# Shaping a minibinder for ZapB

How can a small protein grip a helical surface where oily side chains lie beside charged ones? Covering a nonpolar group is usually favorable, but covering a charge strips away its water, a cost that a suitable partner has to repay.

The target is the cell division protein ZapB from Thermodesulfobacterium, and the binder is a helical protein of 81 residues. Every structure here is predicted, and every shift in binding is a computer model's judgment of such a structure, with nothing measured.

Target sequence: MGIVYDEVWFTTSREIKVCEENIKSLTKKLEALEKELNVKVSELEELQIKDNPKLRKLWQTYKALESEKQRLAGLKAFMEKS

Starting binder sequence: SKERLRILKAQGPGVIERAEKKVAEAEAAGINTRSMRDLKHLLHIFQFRFSQIQNQPRPSSDLLRTSLKVKRAIEEILAAN

Structure prediction before any mutation:
Amino acid sequence: MGIVYDEVWFTTSREIKVCEENIKSLTKKLEALEKELNVKVSELEELQIKDNPKLRKLWQTYKALESEKQRLAGLKAFMEKS
Amino acid sequence: SKERLRILKAQGPGVIERAEKKVAEAEAAGINTRSMRDLKHLLHIFQFRFSQIQNQPRPSSDLLRTSLKVKRAIEEILAAN
């Protein structure tokens, strides 16, 4: 039983570190795309994204970043309750 | 890894349901054995891990392996009680 708890703790801790690194990488990519395109992701409209591959990449990067942030929050909440 | 994912998706909901029922029965009966405390804790862990598996397009090998170990630990307690 202790081995199972230890493995869950270690793998969750590792997943947190990976998730934090992914957030850093996606944040840098998002900022670079916003600078290149001279636009903030908050200013995007659905119609603009549909017809523009670079705006679509910007939007996809934002969605990936938000997904990682949500995952990190869940992992941290789980570790605090454990 | 594909096999672990298949097993977890097929059996996870049933294991959660059986564990939830056993915990509820123990609480109603006032039973607080070490086995029931472990079951409550493992169920909490497994519910979290199972939600990760369902929400990730490609769950990691570590996630799948540890989730299966937790499932098996739950099943051992259920079989003994």

Each mutant is made from, and compared with, the working design, meaning the best binder so far. Changes always refer to the binder.

## p.His41Glu/p.Ile77Leu

What happens with an acid in helix 2 and a differently branched side chain in helix 3?

Prediction: The pair is harmful. Neither the starting binder nor this mutant can be placed reliably on ZapB, so no contacts explain the result. The starting sequence remains the working design.

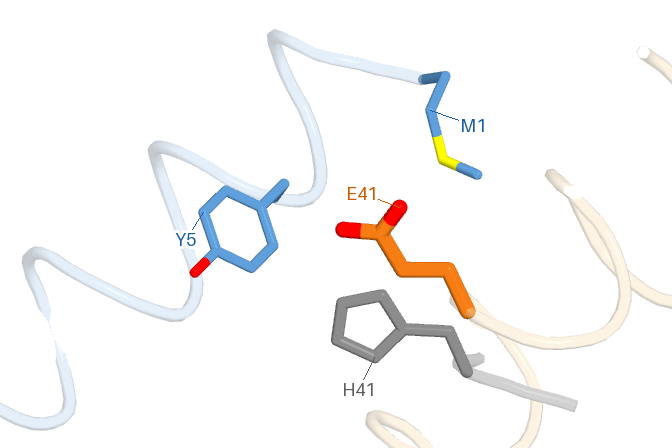
Close-up of p.His41Glu, with the old side chain in gray, the new one in orange, and target Met1 and Tyr5 in blue. The close-ups each come from a single predicted structure, whose polar contacts are dashed; the text goes by what most predictions agree on, which may be fewer bonds.

## p.Lys69Ser/p.Ile77Ser

How does helix 3 fare with serines replacing a lysine and an isoleucine?

Prediction: These changes are harmful and are dropped. They remove a positive charge and some nonpolar bulk, but without a dependable complex for either sequence, the cause stays open.

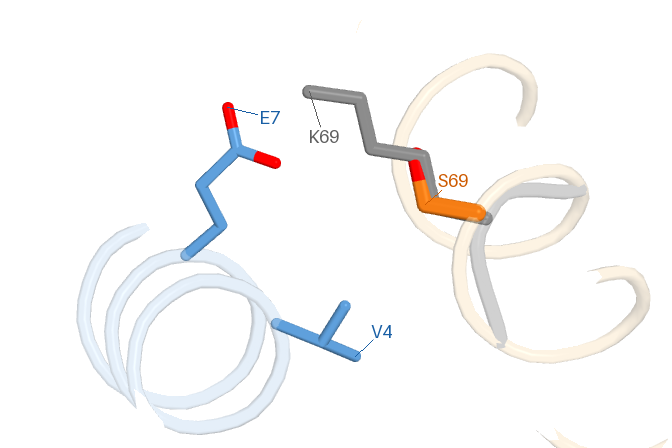
The p.Lys69Ser change, shown with target Val4 and Glu7.

## p.His41Arg/p.Gln52Glu

What if helix 2 gains one positive and one negative charge?

Prediction: The combination is helpful and becomes the working design. The binder now takes a defined position, with its Arg41 resting against target Tyr5, plausibly because a long, flat-tipped arginine suits an aromatic ring. Binder Glu52 lies near target Glu15, a potentially repulsive pairing. Neither change can take the credit alone.

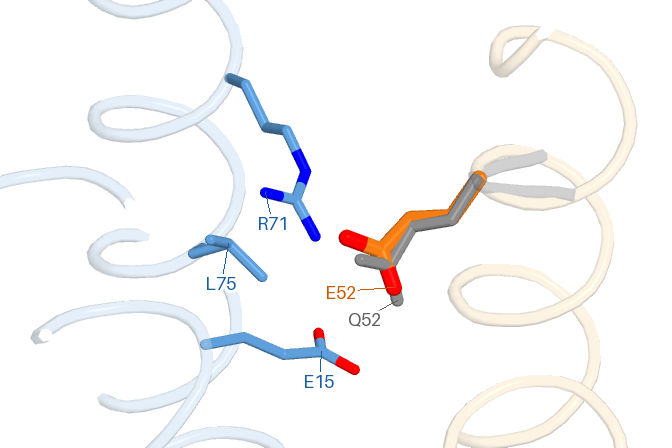
The p.Gln52Glu change, shown with target Glu15, Arg71 and Leu75.

## p.Glu52Gln/p.Asp62Asn

What comes of turning two acids into neutral amides?

Prediction: This is very harmful, and the mutant is set aside. It has no reliable placement. Binder Gln52 should ease repulsion from target Glu15, but Asp62 in helix 3 has been touching target Thr11 and forming a salt bridge with target Arg14. Losing that charge pair may outweigh any relief.

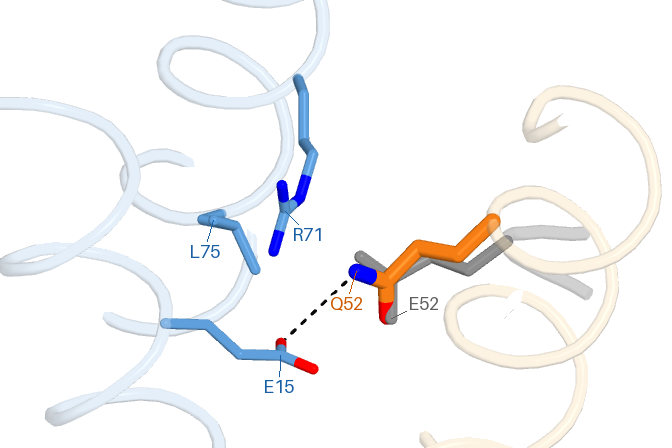
A view of p.Glu52Gln with target Glu15, Arg71 and Leu75.

## p.Arg41Tyr

How does an aromatic ring compare with arginine at binder position 41?

Prediction: Tyrosine is very harmful, so Arg41 stays. Arginine lies against target Tyr5, whereas the mutant finds no convincing fit. Two rings might seem natural partners, but this spot apparently prefers arginine's flexibility or charge.

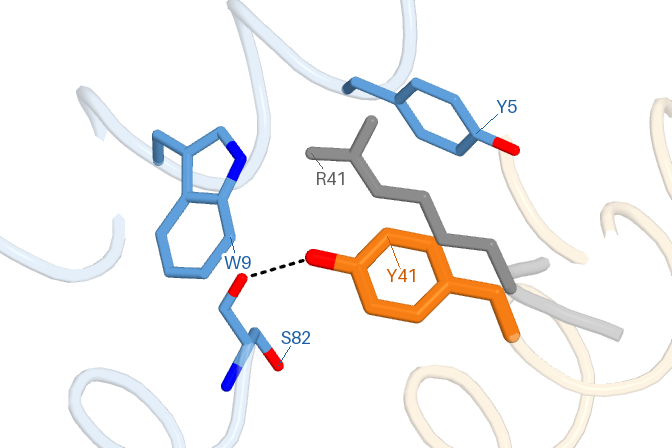
A view of p.Arg41Tyr with target Tyr5, Trp9 and Ser82.

## p.Arg49Tyr/p.Thr66Arg

What if helix 2 gives up an arginine while helix 3 gains one?

Prediction: The exchange is harmless but brings no clear gain, so it is not kept. Binder Arg49 hydrogen bonds to target Thr11, Thr12 and the Val8 backbone, and pairs with target Glu15. Tyr49 simply leans on Val8. Binder Arg66 retains threonine's packing against target Glu7 and Thr11 and takes over the Glu15 salt bridge, which may compensate.

Elsewhere, binder Asp38 gains contact with target Met1, while binder Phe48, Asp62 and Lys69 lose their packing against target Gly74, Thr11 and Glu7, respectively.

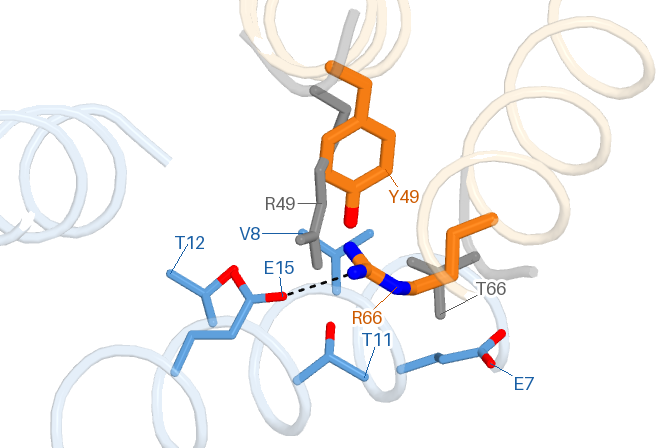
Both changes of p.Arg49Tyr/p.Thr66Arg, with target Glu7, Val8, Thr11, Thr12 and Glu15.

## p.Asp38Phe/p.Arg65Tyr

What follows when two charged side chains become aromatic?

Prediction: The effect is severely harmful, and neither change is kept. In the working design, Asp38 in helix 2 hydrogen bonds to target Tyr5, and Arg65 in helix 3 forms a salt bridge with target Glu7. Phenylalanine cannot make that bond and tyrosine lacks the charge, which may explain why the mutant's placement becomes uncertain.

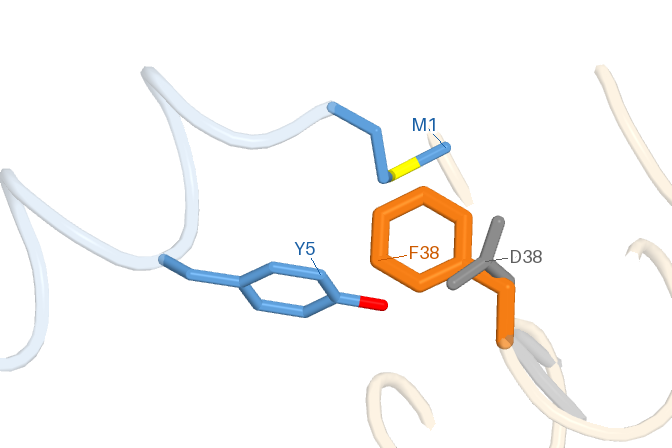
The p.Asp38Phe change with target Met1 and Tyr5, the mutant laid onto the working design's pose.

## p.Val70Asn

What does a polar amide do in place of this helix 3 valine?

Prediction: It is very harmful, and valine stays. Binder Val70 only grazes target Val4 and Val8, yet the mutant has no trustworthy complex. Such light contact hardly explains the loss. Asparagine may weaken the helix or sit poorly in nonpolar surroundings.

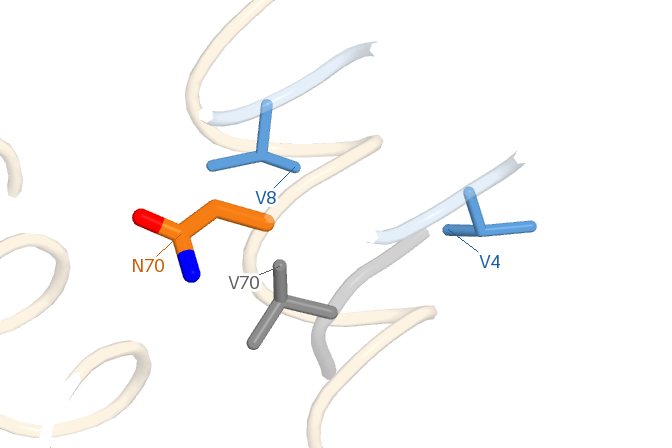
Close-up of p.Val70Asn with target Val4 and Val8.

## p.Asp38Ile/p.Ile77Leu

How does the binder respond to isoleucine at 38 and leucine at 77?

Prediction: Together they are strongly harmful and are discarded. No dependable arrangement remains. Binder Ile38 cannot reproduce aspartate's hydrogen bond to target Tyr5, a plausible cause. Binder Ile77 only brushes target Met1, though its replacement could also contribute.

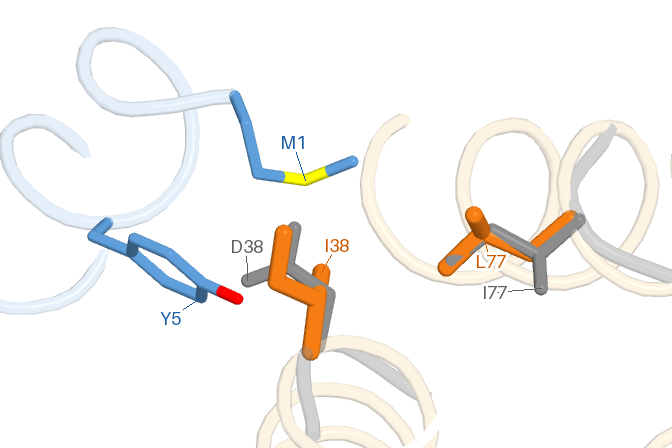
The p.Asp38Ile/p.Ile77Leu mutant laid onto the working design's pose, with target Met1 and Tyr5.

## p.Arg41Asp

What does reversing the charge at binder position 41 do?

Prediction: The reversal is harmful, so arginine is retained. Asp41 still touches target Tyr5, but binder Asp38 loses its hydrogen bond to that residue, and binder Arg49 loses those to target Thr11 and the Val8 backbone. A second acid one turn from Asp38 may shift how the helix sits.

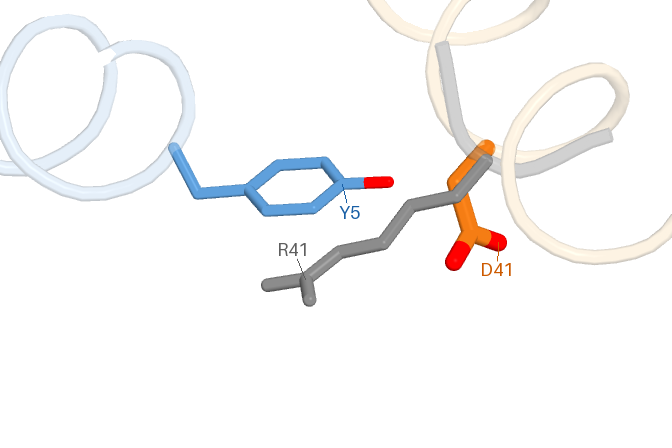
Close-up of p.Arg41Asp with target Tyr5.

## p.Val15Ala/p.Gln56Leu

What if a helix 1 side chain shrinks and a loop residue turns nonpolar?

Prediction: This pair is helpful, and both changes enter the working design. Binder Gln56 makes only glancing contact with target Arg71, while Leu56 settles against it, probably using the hydrocarbon stretch of arginine's side chain. Binder position 15 has no consistent target contact before or after. The loop change is the likelier contributor, but it is not tested alone.

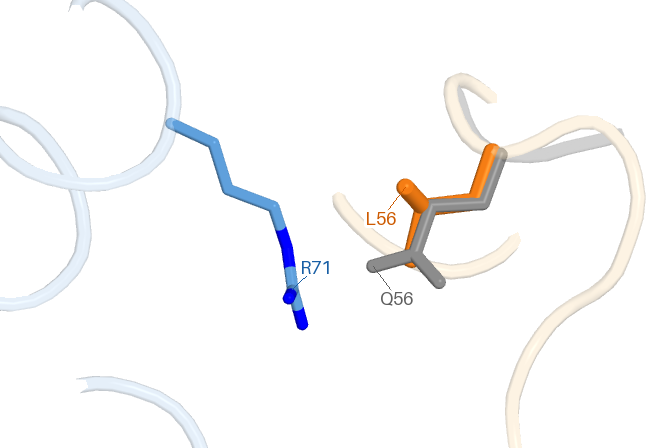
A view of p.Gln56Leu with target Arg71.

## p.Asp38Val/p.Glu52Asp

What results from removing one helix 2 acid and shortening another?

Prediction: The result is very harmful, and the working design stands. By now its Glu52, although still near target Glu15, forms a salt bridge with target Arg71 that aspartate may be too short to make. Binder Val38 also forfeits the hydrogen bond to target Tyr5. Either could explain why the mutant cannot be placed with confidence.

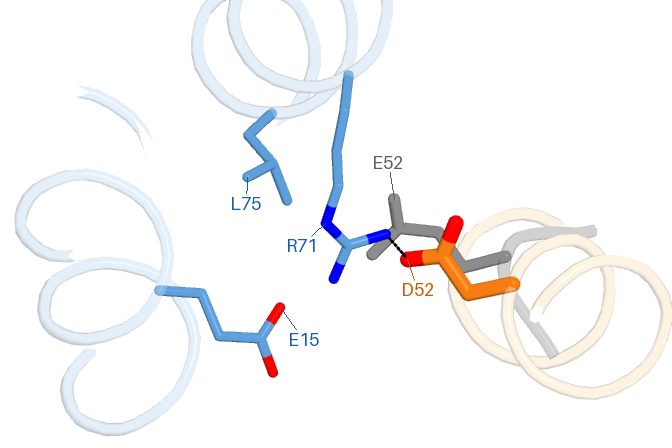
The p.Glu52Asp change, shown with target Glu15, Arg71 and Leu75.

## p.Leu42Met

How does unbranched methionine compare with leucine in helix 2?

Prediction: It is strongly harmful and is rejected. Binder Leu42 fits against target Met1 and Tyr5, but Met42 keeps only Met1, and binder Asp38 loses its hydrogen bond to Tyr5. New packing of binder Asp38 and Ile77 against target Met1 does not make up for this, suggesting that holding Tyr5 matters more.

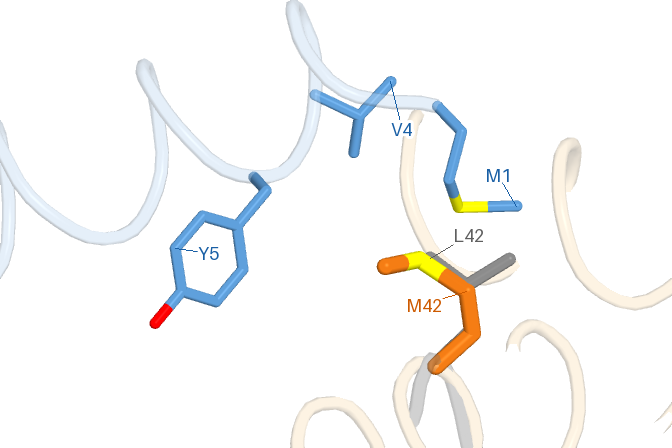
Close-up of p.Leu42Met with target Met1, Val4 and Tyr5.

## p.His44Glu/p.Leu63Arg

What about a new acid in helix 2 and a new base in helix 3?

Prediction: The combination is very harmful and goes no further. Binder His44 lies against target Phe78, and binder Leu63 just reaches target Glu15. Arginine might have paired with that acid, but no reliable complex emerges. Glutamate beside a nonpolar ring is one possible cause.

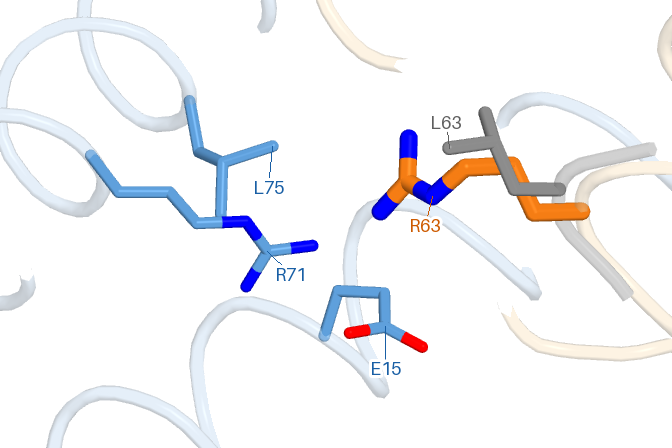
A view of p.Leu63Arg with target Glu15, Arg71 and Leu75.

## p.Arg49Phe

What happens when phenylalanine replaces arginine at binder position 49?

Prediction: The change is very helpful and joins the working design. Arginine's hydrogen bonds to target Thr11, Thr12 and the Val8 backbone give way to a ring nestled against target Val8 and Phe78. Covering this oily patch probably pays better than holding a charged group there, partly away from water.

Binder Thr66 gains a hydrogen bond to target Glu7 and contact with Val8. Binder Glu52 now lies against target Arg71 and clear of Glu15. Packing is lost between binder His44 and target Phe78, and between binder Asp62 and target Thr11.

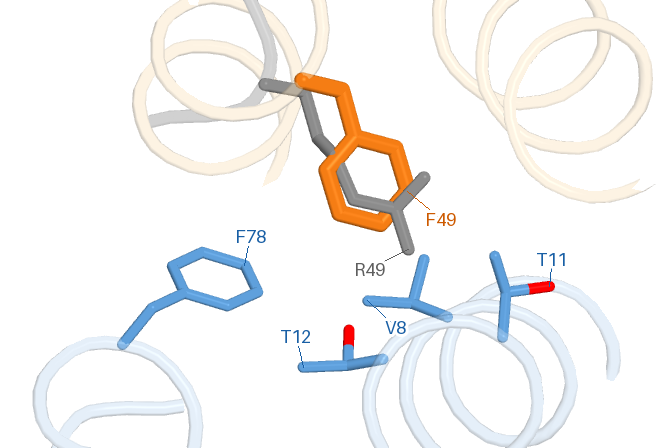
The p.Arg49Phe change, shown with target Val8, Thr11, Thr12 and Phe78.

## p.Ser60Gly/p.Thr66Ser

What is the effect of trimming two small side chains, in the loop and helix 3?

Prediction: Trimming is severely harmful, so both originals stay. Binder Ser60 hydrogen bonds to target Glu15, whereas Gly60 merely skims target Arg71. Binder Ser66 keeps the hydrogen bond to target Thr11 but loses the one to Glu7, along with threonine's packing against Glu7, Val8 and Thr11. Binder Leu63 gains contact with Thr11, apparently too little to compensate.

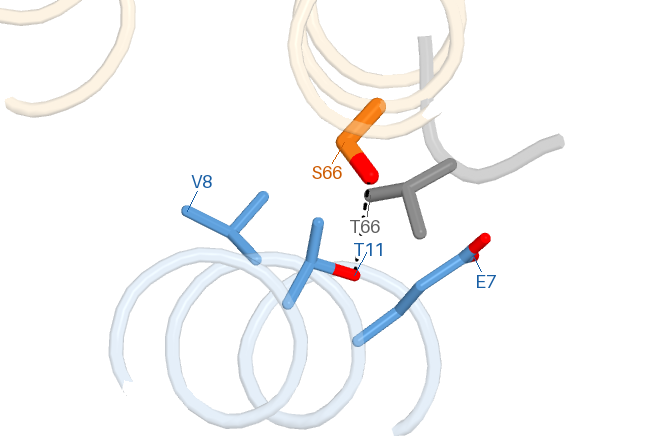
Close-up of p.Thr66Ser with target Glu7, Val8 and Thr11.

## p.Phe48Ile/p.Leu56Ile

How do isoleucines fare at binder positions 48 and 56?

Prediction: They are very harmful together and are not adopted. Binder Phe48 spans target Gly74, Leu75 and Phe78, while Ile48 reaches only Phe78. Binder Phe49 also loses that ring, though binder His44 regains it. Ile56 still meets target Arg71, so reduced coverage at position 48 seems the likelier cause.

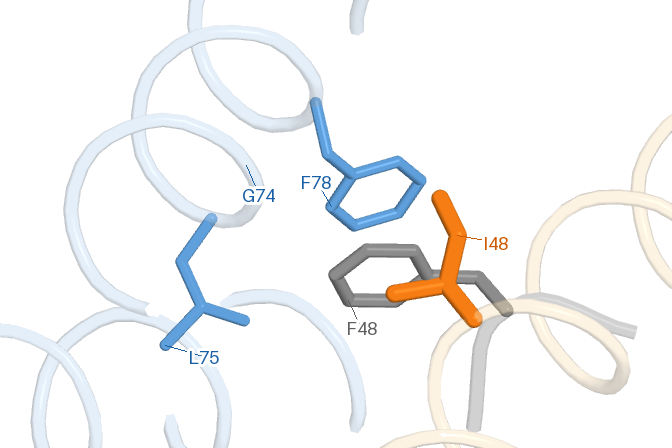
A view of p.Phe48Ile with target Gly74, Leu75 and Phe78.

## What ZapB asks of a binder

The best design overall carries p.Val15Ala/p.His41Arg/p.Arg49Phe/p.Gln52Glu/p.Gln56Leu. Its interface is modelled with confidence, and it is predicted to bind far better than the starting binder.

Final sequence: SKERLRILKAQGPGAIERAEKKVAEAEAAGINTRSMRDLKRLLHIFQFFFSEIQNLPRPSSDLLRTSLKVKRAIEEILAAN

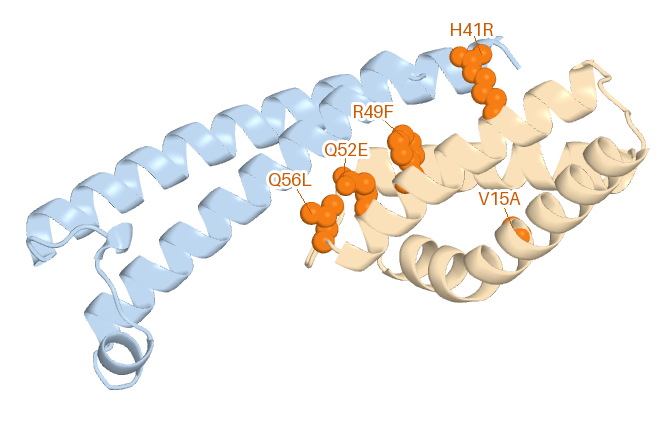
The whole final complex, with the target in pale blue, the binder in pale orange, and side chains that differ from the start as orange spheres.

The predictions favor a nonpolar center on helix 2, where binder Ile45, Phe48 and Phe49 together cover target Tyr5, Val8, Gly74, Leu75 and Phe78. Beside it, they favor surrounding target Tyr5 with a hydrogen bond from binder Asp38 and packing from Arg41 and Leu42.

Around that center, the preferred side chains complement the target's charges. Binder Glu52 and Leu56 meet target Arg71, binder Asp62 pairs with target Arg14, and binder Arg65 and Lys69 pair with target Glu7. Small hydroxyl residues complete the fit, with binder Ser60 bonding to target Glu15 and binder Thr66 to target Glu7 and Thr11.

Single changes argue against tyrosine or aspartate at binder position 41, methionine at 42, arginine at 49 and asparagine at 70. With less certainty about each position, paired changes argue against making 38 nonpolar, shrinking 48, 60 or 66, or removing the charges that form the salt bridges.